Substitutions in an antibody Fv directed at a DUF2158 domain-containing protein

The target is a DUF2158 domain-containing protein from Bradyrhizobium, with the sequence: MDLKAGDVVMLKSGGQPLTVAEVKQDEVLCLWMGMEGDLFRETLPLAVLVQVEEDDEEEEDEEEDGD

The starting Fv, numbered sequentially along each chain, is: VH: QVQLVQSGAEVKKPGSSVKVSCKASGGTLYDSLVSWVRQAPGQGLEWMGWIIPMFGLTNYAQKFQGRVIITADESSNTAYMELNSLKSEDTAVYYCAKYGNIRTVSEDSEDSFQGIIWGQGTMVTVSS VL: DIVLTQTPLSLPVSLGDQASISCRSSQSFLSSYGYTLPHWYLQKPGQSPKLLIYKVSNRASGVPDRFSGSGSGTDFTLKISRVEAEDLGVYFCSQPESPLRLTFGAGTKLELK

Modelled complex:
């Protein structure tokens, strides 16, 4: 998993998406908006993160709705 | 108390560029997130992109990718939005908006929400 | 991307009426961390948006108690118990989304009949 600033990740355990601010050796500086609307930063181990898989955003084009 | 003051109104010809400034007082932009949002006459609010100056990090809405450049200058506490290749449909009021400054997680939480602080807006008119 | 749908788009009232404005999010955002909580803004002609309600139901400083917000999940409501002339304008709901973007509803114009 090759991360760069601006990428979106989440904890392997789930939770809200986090924005990558900086990538270090085996740590990632992450940003997110808290429930109070404030901004947080925290350094998290690379090992606990997954890159957010692209959702089915392309299916929102509704060209092939198989209902 | 943070205030955002934007540069004055501009009239531009199609194909030209505009650069709007947004200067903060009473707080710093460097360690915050600054968004740019526009509003065409009689229309809703449209997010253009943001900058986090501390990390030199920008994110642009797909519609504006390739035409918008958002920058900041720490020494003047000012953010900038430049929109290139102007078209008549770019006629709008352009706003800067600042989030609260970025902080680390703490066991002691603040009870009050500061909200997003908005500049006064800058009218940009694109006419032939 | 999240789409915020406001209804109605235009709300004609008489002064003293009760008004109700709806905002529906296109996406359920339940997560282990919590909910993305919408805000409400009022924009008067020639002015920037002004925060009225944050995090669904909390009034911003200086906002009269005739304004109230409620809702959960994807459905949120702003109510004005007794409309005054200073309340006229366009109301926007707004929801932060990852990666830290702002999403706005199309707006509801509160205007005199």
């Amino acid at each position: 998993m090759d991360l760069k600033a601006g990428d979106v990740v989440m904890l392997k355990s789930g939770g809200q998406p986090l924005t990558v601010a900086e990538v270090k050796q085996d740590e990632v500086l992450c940003l997110w908006m808290g429930m109070e609307g404030d901004l947080f930063r925290e350094t998290l181990p690379l090992a606990v993160l997954v890159q957010v898989e692209e959702d089915d955003e392309e299916e929102e084009d509704e060209e092939e709705d198989g209902d | 108390q943070v205030q955002l003051v934007q540069s004055g109104a501009e009239v531009k010809k199609p194909g030209s560029s505009v650069k709007v400034s947004c200067k903060a007082s009473g707080g710093t932009l460097y360690d915050s997130l600054v968004s740019w949002v526009r509003q065409a006459p009689g229309q809703g609010l449209e997010w253009m992109g943001w900058i986090i100056p501390m990390f030199g990090l920008t994110n642009y809405a797909q519609k504006f990718q390739g035409r918008v450049i958002i920058t900041a200058d720490e020494s003047s506490n000012t953010a900038y939005m430049e929109l290139n290749s102007l078209k008549s449909e770019d006629t709008a009021v352009y706003y800067c908006a600042k989030y609260g400054n970025i902080r680390t997680v703490s066991e002691d939480s603040e009870d009050s929400f500061q909200g997003i602080i908005w500049g006064q807006g800058t009218m940009v008119t694109v006419s032939s | 991307d999240i789409v915020l749908t406001q209804t109605p788009l235009s709300l004609p009232v008489s002064l003293g009426d009760q008004a109700s404005i709806s905002c529906r999010s296109s996406q359920s955002f339940l997560s282990s961390y919590g909910y993305t909580l919408p805000h409400w803004y009022l924009q008067k002609p020639g002015q920037s948006p002004k925060l009225l309600i944050y995090k669904v139901s909390n009034r911003a400083s200086g906002v009269p108690d005739r304004f109230s917000g409620s809702g959960s999940g994807t459905d949120f409501t702003l109510k004005i118990s007794r409309v005054e002339a200073e309340d006229l304008g366009v109301y926007f709901c707004s929801q932060p989304e990852s990666p830290l973007r702002l999403t706005f509803g199309a707006g509801t114009k509160l205007e005199l009949k």

All structures and binding effects described here come from computation rather than measurement.

1. The first design combines light-chain Ser31Asn + Tyr33Ser + Leu100Thr. Ser31 has no steady contact, Tyr33 grazes target Gly15 and Gln16, and Leu100 packs against target Trp32 and Met33. Predicted binding is much weaker than at the start, and no reliable pose emerges. Shortening the hydrophobic Leu100 is a plausible cause, though the substitutions cannot be separated.

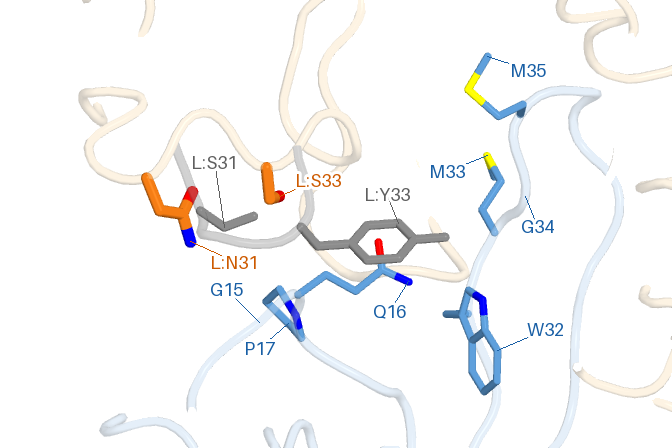
Light-chain Tyr33Ser and Ser31Asn near target Gly15, Gln16 and Met33, with old side chains gray, new ones orange and target residues blue. Dashes in these pictures mark polar contacts in a single prediction; the text goes by what most predictions agree on, which may be fewer bonds.

2. Heavy-chain Phe55Met + Phe113Met replaces two aromatic rings, the first resting on target Ala21, Leu29 and Leu31, the second on Glu36 and Gly37. The modelled interaction gets weaker, and the pose becomes uncertain. Flexible methionine may substitute poorly for a flat ring at either site.

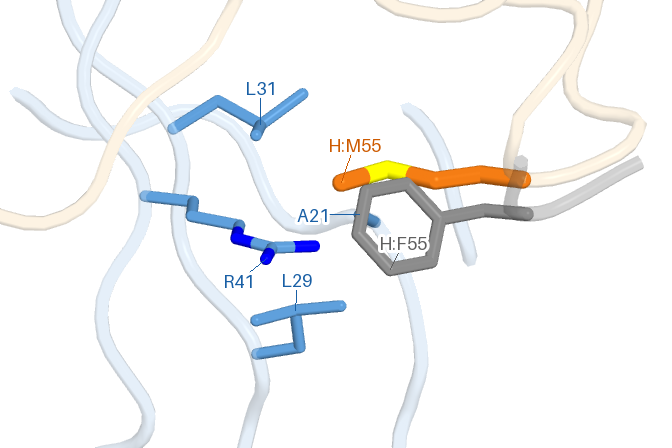
Heavy-chain Phe55Met beside target Ala21, Leu29, Leu31 and Arg41.

3. Heavy-chain Gly100Leu + light-chain Pro96Leu alters a glycine that brushes target Leu39 and a proline lying against Met33. Predicted binding is reduced. Without a dependable pose, the cause is unclear, although replacing glycine or proline can change the shape of a loop.

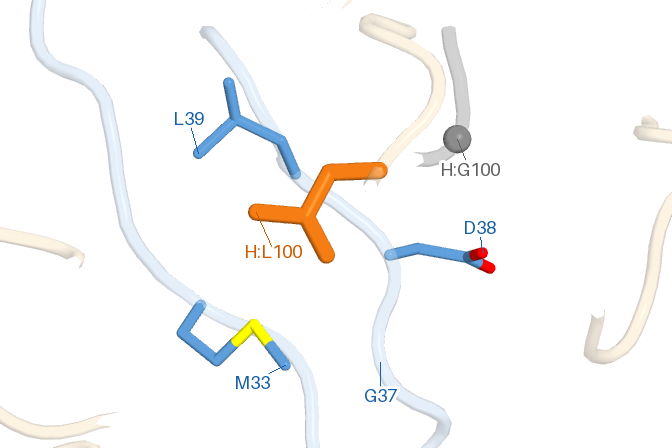
Heavy-chain Gly100Leu near target Met33, Gly37, Asp38 and Leu39.

4. Heavy-chain Met54Glu changes a CDR-H2 residue in marginal contact with target Arg41. The substitution is predicted to strengthen binding and is carried forward. The pose shifts, and Glu54 forms a salt bridge with Arg41. The gain probably comes from giving this positive charge a partner, which methionine cannot do.

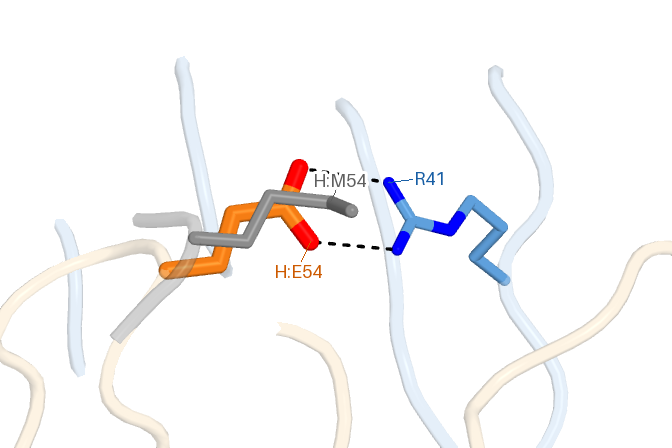
Heavy-chain Met54Glu beside target Arg41.

5. Next comes heavy-chain Tyr99His + light-chain Leu100Met. Tyr99 packs against target Met33 and Leu39, while Leu100 now lies on Thr19 and Trp32. Predicted binding is improved, making this the best design so far. The pose shifts again, leaving His99 only lightly touching Met33, Gly37 and Leu39, while Met100 keeps the leucine's contacts and adds Leu31, Met33 and Leu39. Its longer, flexible chain may suit this hydrophobic surface, but neither substitution is tested alone.

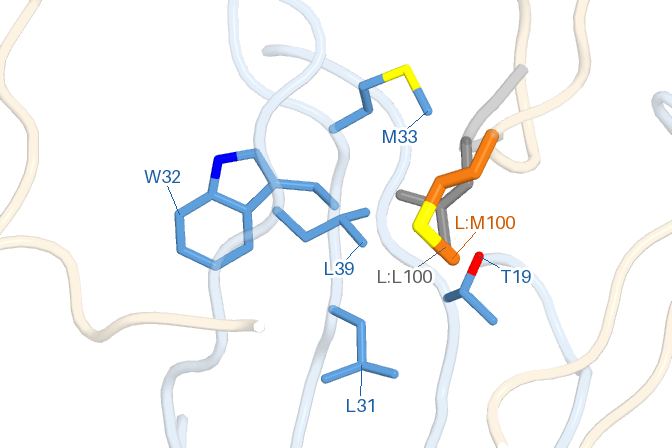
Light-chain Leu100Met among target Thr19, Leu31, Trp32, Met33 and Leu39.

6. Heavy-chain Arg103Gln replaces a CDR-H3 residue that packs on target Asp38 and Phe40, forms a salt bridge with Asp38, and makes backbone hydrogen bonds with Leu39 and Arg41. This is predicted to destabilize the complex. Gln103 retains the backbone bonds and the Phe40 contact but loses Asp38, suggesting that the charge pair matters in its own right.

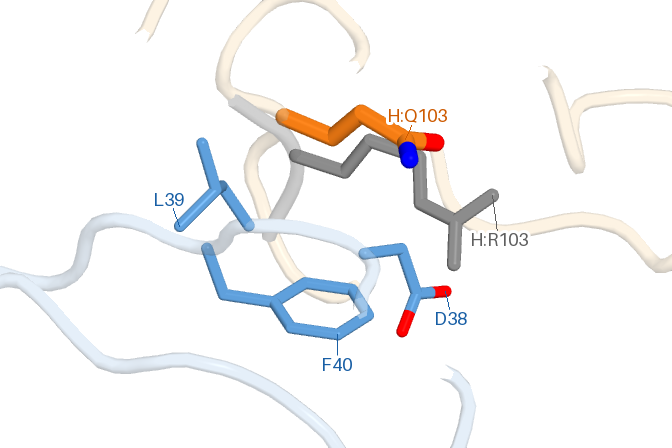
Heavy-chain Arg103Gln beside target Asp38, Leu39 and Phe40.

7. This design combines heavy-chain Leu57Ile + Val105Leu with light-chain Arg101Lys. Leu57 rests on target Ala5 and Gly6, Val105 rests on Trp32, and Arg101 has no lasting contact. Predicted binding is weaker than in the best design so far. Ile57 trades Gly6 for Ala21, Lys101 stays unengaged, and Leu105 adds Phe40 and Glu42, with a backbone hydrogen bond to the latter. These contacts do not explain the loss.

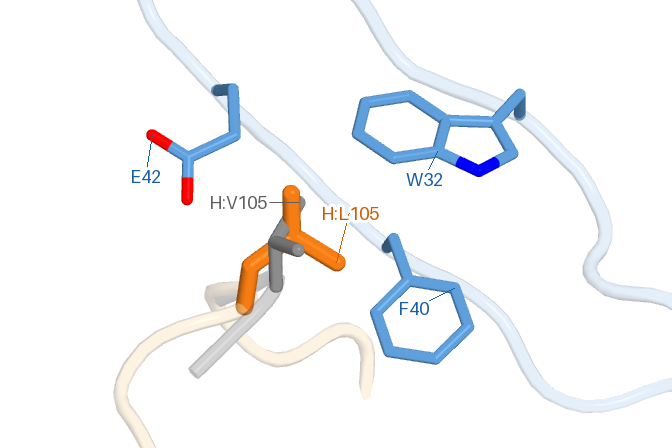
Heavy-chain Val105Leu near target Trp32, Phe40 and Glu42.

8. In heavy-chain Phe55Ile + Leu57Ile + Asp108Ser, the original Phe55 covers target Ala21, Glu22, Leu29 and Leu31, Leu57 touches Ala5 and Gly6, and Asp108 has no steady partner. The modelled interaction gets far weaker, with no trustworthy pose. As in design 2, the ring at 55 may be missed, but Leu57Ile also recurs from a weaker design.

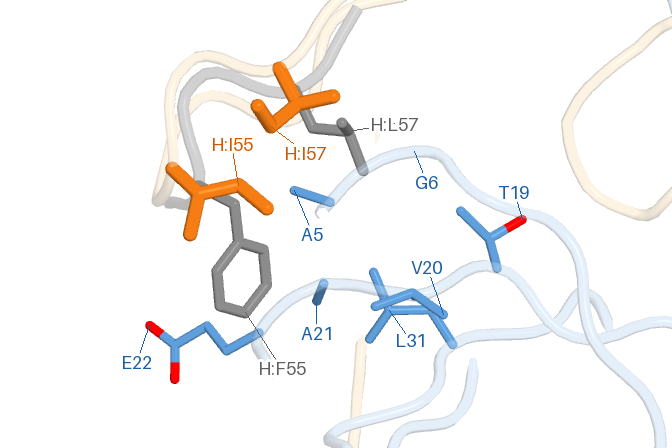
Heavy-chain Phe55Ile and Leu57Ile, overlaid on the earlier pose, near target Ala5, Gly6, Ala21 and Leu31.

9. Heavy-chain Phe55Tyr + Val105Pro + light-chain Pro96Tyr changes the same ring, the valine on target Trp32 and the proline on Met33. The combination is predicted to stabilize the complex, and all three substitutions are kept. Tyr55 preserves the ring's packing and adds a hydrogen bond to target Arg41, Pro105 touches both Trp32 and Phe40, and Tyr96 stays on Met33. Heavy-chain Leu57 loses Gly6. The new hydroxyl at 55 and the wider packing at 105 may both contribute.

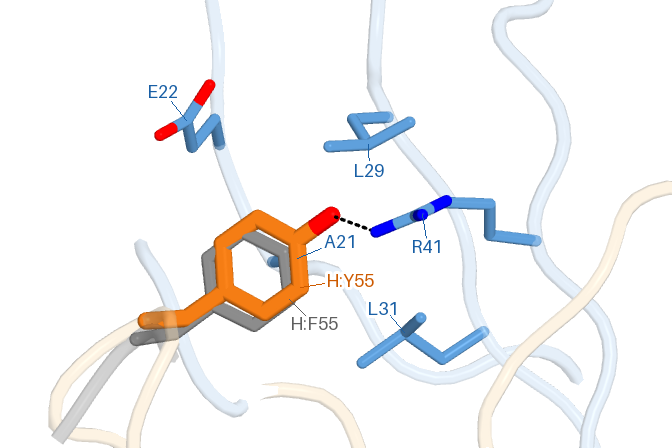
Heavy-chain Phe55Tyr with target Ala21, Glu22, Leu29, Leu31 and Arg41.

10. Light-chain Ser32Gly + Thr36Ser + Pro99His affects an unengaged serine, a threonine against target Met33 and a proline against Val8. Predicted binding is reduced. Gly32 remains unengaged and His99 keeps Val8, but Ser36 only skims Gly34 and Met35, and light-chain Ser98 loses Pro17. Removing the threonine's methyl group may loosen the packing around Met33.

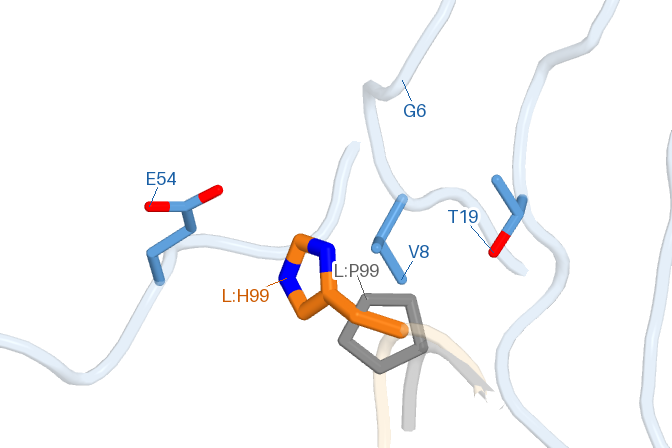
Light-chain Pro99His near target Gly6, Val8 and Thr19.

11. Heavy-chain His99Lys + Gly100Ser is joined by light-chain Pro99Thr. His99 grazes target Met33, Gly37 and Leu39, Gly100 grazes Leu39, and Pro99 sits on Val8. The modelled interaction gets stronger, giving a new best design so far. Lys99 packs on Met33 and hydrogen-bonds to the Gly37 backbone, while Ser100 and Thr99 keep their predecessors' contacts. Light-chain Ser98 now packs on Gln16 instead of Pro17 and hydrogen-bonds to the Pro17 and Met33 backbones, although light-chain Met100 loses Thr19 and Trp32. The new hydrogen bonds may account for the gain, perhaps helped by CDR-L3 rearranging without its proline.

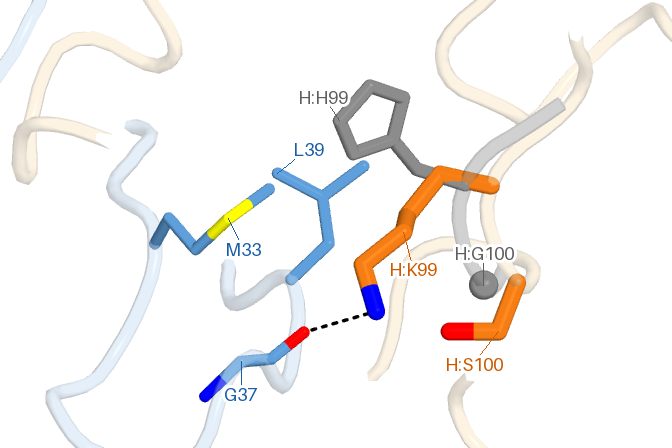
Heavy-chain His99Lys and Gly100Ser beside target Met33, Gly37 and Leu39.

12. Heavy-chain Ser109Tyr + light-chain Phe29Tyr alters two residues without steady target contacts. Predicted binding is essentially unchanged, and neither substitution is retained. Both tyrosines also fail to engage the target, which probably explains the lack of effect.

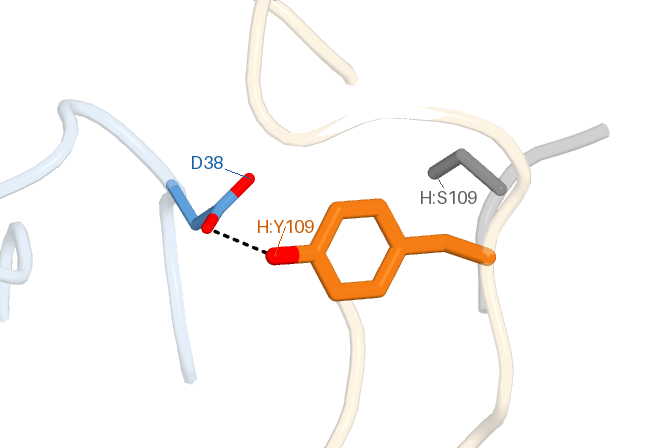
Heavy-chain Ser109Tyr with target Asp38.

13. In heavy-chain Leu33Ile + Leu57Met + Gln114Lys, Leu33 starts in light contact with target Met33 and Leu39, Leu57 on Ala5 and Ala21, and Gln114 without a stable partner. The set is predicted to weaken binding greatly. Ile33 packs on Leu39, Met57 keeps only Ala21, and Lys114 remains unengaged. Light-chain Thr99 loses Val8, and light-chain Met100 exchanges Leu31 for Thr19. Poorer packing around Ala5 and Val8 may contribute, but hardly explains so large a loss.

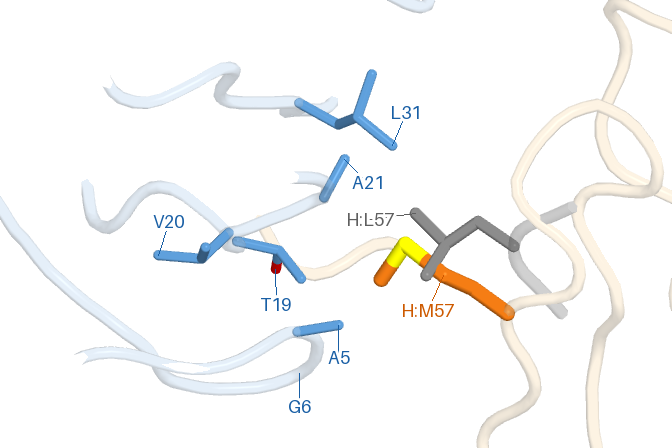
Heavy-chain Leu57Met near target Ala5, Gly6, Ala21 and Leu31.

14. Heavy-chain Tyr55Phe accompanies light-chain Tyr96Arg + Thr99Pro. Tyr55 covers the target's Leu29 and Leu31 patch and bonds to Arg41, Tyr96 touches Met33, and Thr99 touches Val8. Predicted binding is far weaker. Phe55 keeps its packing without the hydrogen bond, Arg96 stays on Met33, and Pro99 merely brushes Thr19. Light-chain Thr36 and Leu37 lose packing and a backbone bond, respectively, with target Met35, and heavy-chain Leu57 loses Ala21. The two reversions may undo earlier gains, and arginine's charge may be ill suited to hydrophobic Met33.

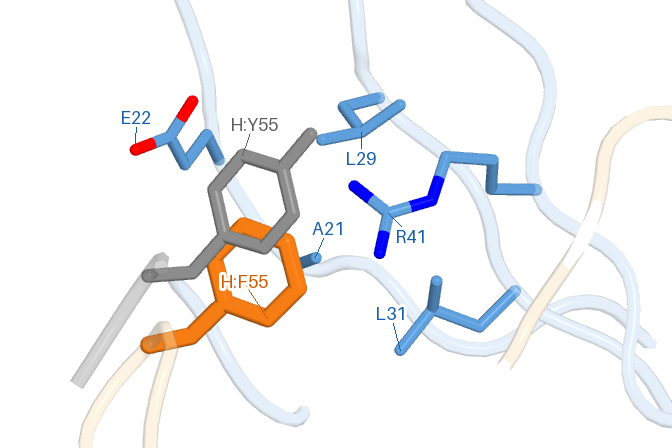
Heavy-chain Tyr55Phe with target Ala21, Leu29, Leu31 and Arg41.

15. Heavy-chain Leu33Trp + Tyr55Lys + light-chain Thr99Trp replaces the leucine grazing target Met33 and Leu39, the ring bonded to Arg41, and the threonine on Val8. The combination is predicted to destabilize the complex severely, and no pose can be assigned with confidence. Lysine would remove the ring and put a positive charge near Arg41, while either tryptophan could crowd the interface.

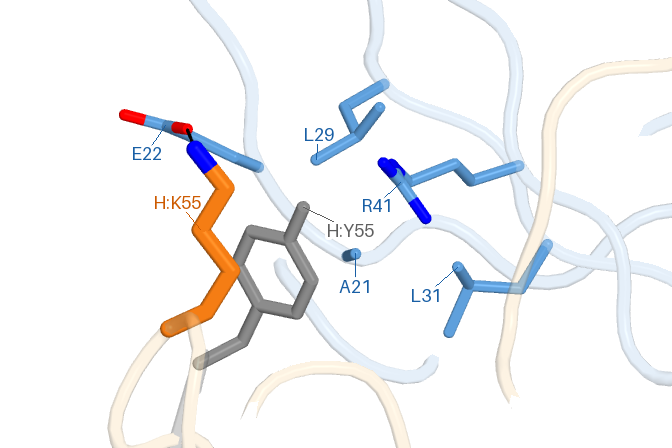
Heavy-chain Tyr55Lys near target Ala21, Leu29, Leu31 and Arg41.

16. Light-chain Tyr33Asn changes a CDR-L1 residue that by now has no steady contact. Predicted binding stays about the same, so the substitution is not adopted. Asn33 is equally unengaged, and heavy-chain Leu57 loses target Ala21 without evident cost. This ring appears dispensable in the current pose.

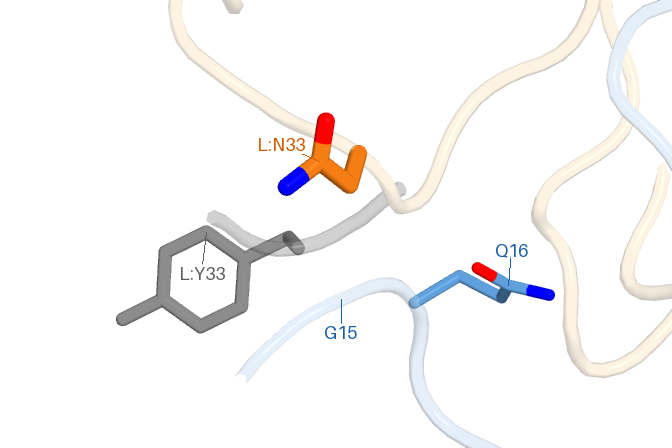
Light-chain Tyr33Asn near target Gly15 and Gln16, with the old binder overlaid on the new pose.

The best design overall is design 11, with a confidently modelled interface and far stronger predicted binding than the start. It carries heavy-chain Met54Glu + Phe55Tyr + Tyr99Lys + Gly100Ser + Val105Pro and light-chain Pro96Tyr + Pro99Thr + Leu100Met.

Its sequence is: VH: QVQLVQSGAEVKKPGSSVKVSCKASGGTLYDSLVSWVRQAPGQGLEWMGWIIPEYGLTNYAQKFQGRVIITADESSNTAYMELNSLKSEDTAVYYCAKKSNIRTPSEDSEDSFQGIIWGQGTMVTVSS VL: DIVLTQTPLSLPVSLGDQASISCRSSQSFLSSYGYTLPHWYLQKPGQSPKLLIYKVSNRASGVPDRFSGSGSGTDFTLKISRVEAEDLGVYFCSQYESTMRLTFGAGTKLELK

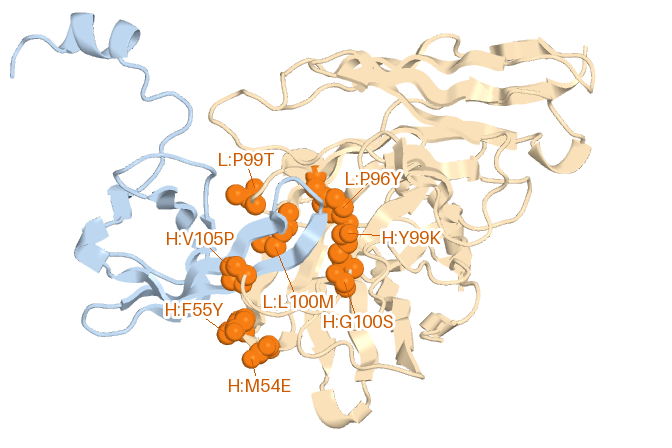
The final complex, with the target pale blue, the binder pale orange and side chains that differ from the start as orange spheres.

The predictions favor complementary charges around hydrophobic packing. The clearest evidence, from single substitutions, supports heavy-chain glutamate at 54 opposite target Arg41 and arginine at 103 opposite Asp38. The remaining preferences rest on combined changes. In the heavy chain, they are tyrosine at 55 to cover target Leu29 and Leu31 and bond to Arg41, leucine at 57 on Ala5, lysine at 99 reaching the Gly37 backbone, and compact proline at 105 on Trp32 and Phe40. In the light chain, they are Thr36, Tyr96 and Met100 around target Met33, and Thr99 on Val8.

The final model also relies on backbone hydrogen bonds from heavy-chain Arg103 and light-chain Leu37 and Ser98, on heavy-chain Ile102 packing against target Leu39 to Arg41, and on a salt bridge from light-chain Lys55 to target Glu36. The predictions argue against neutralizing heavy-chain 103 and, more tentatively, against removing the ring at heavy-chain 55 or shortening light-chain 36 or 100. Substitutions confined to residues without steady target contacts bring no predicted benefit.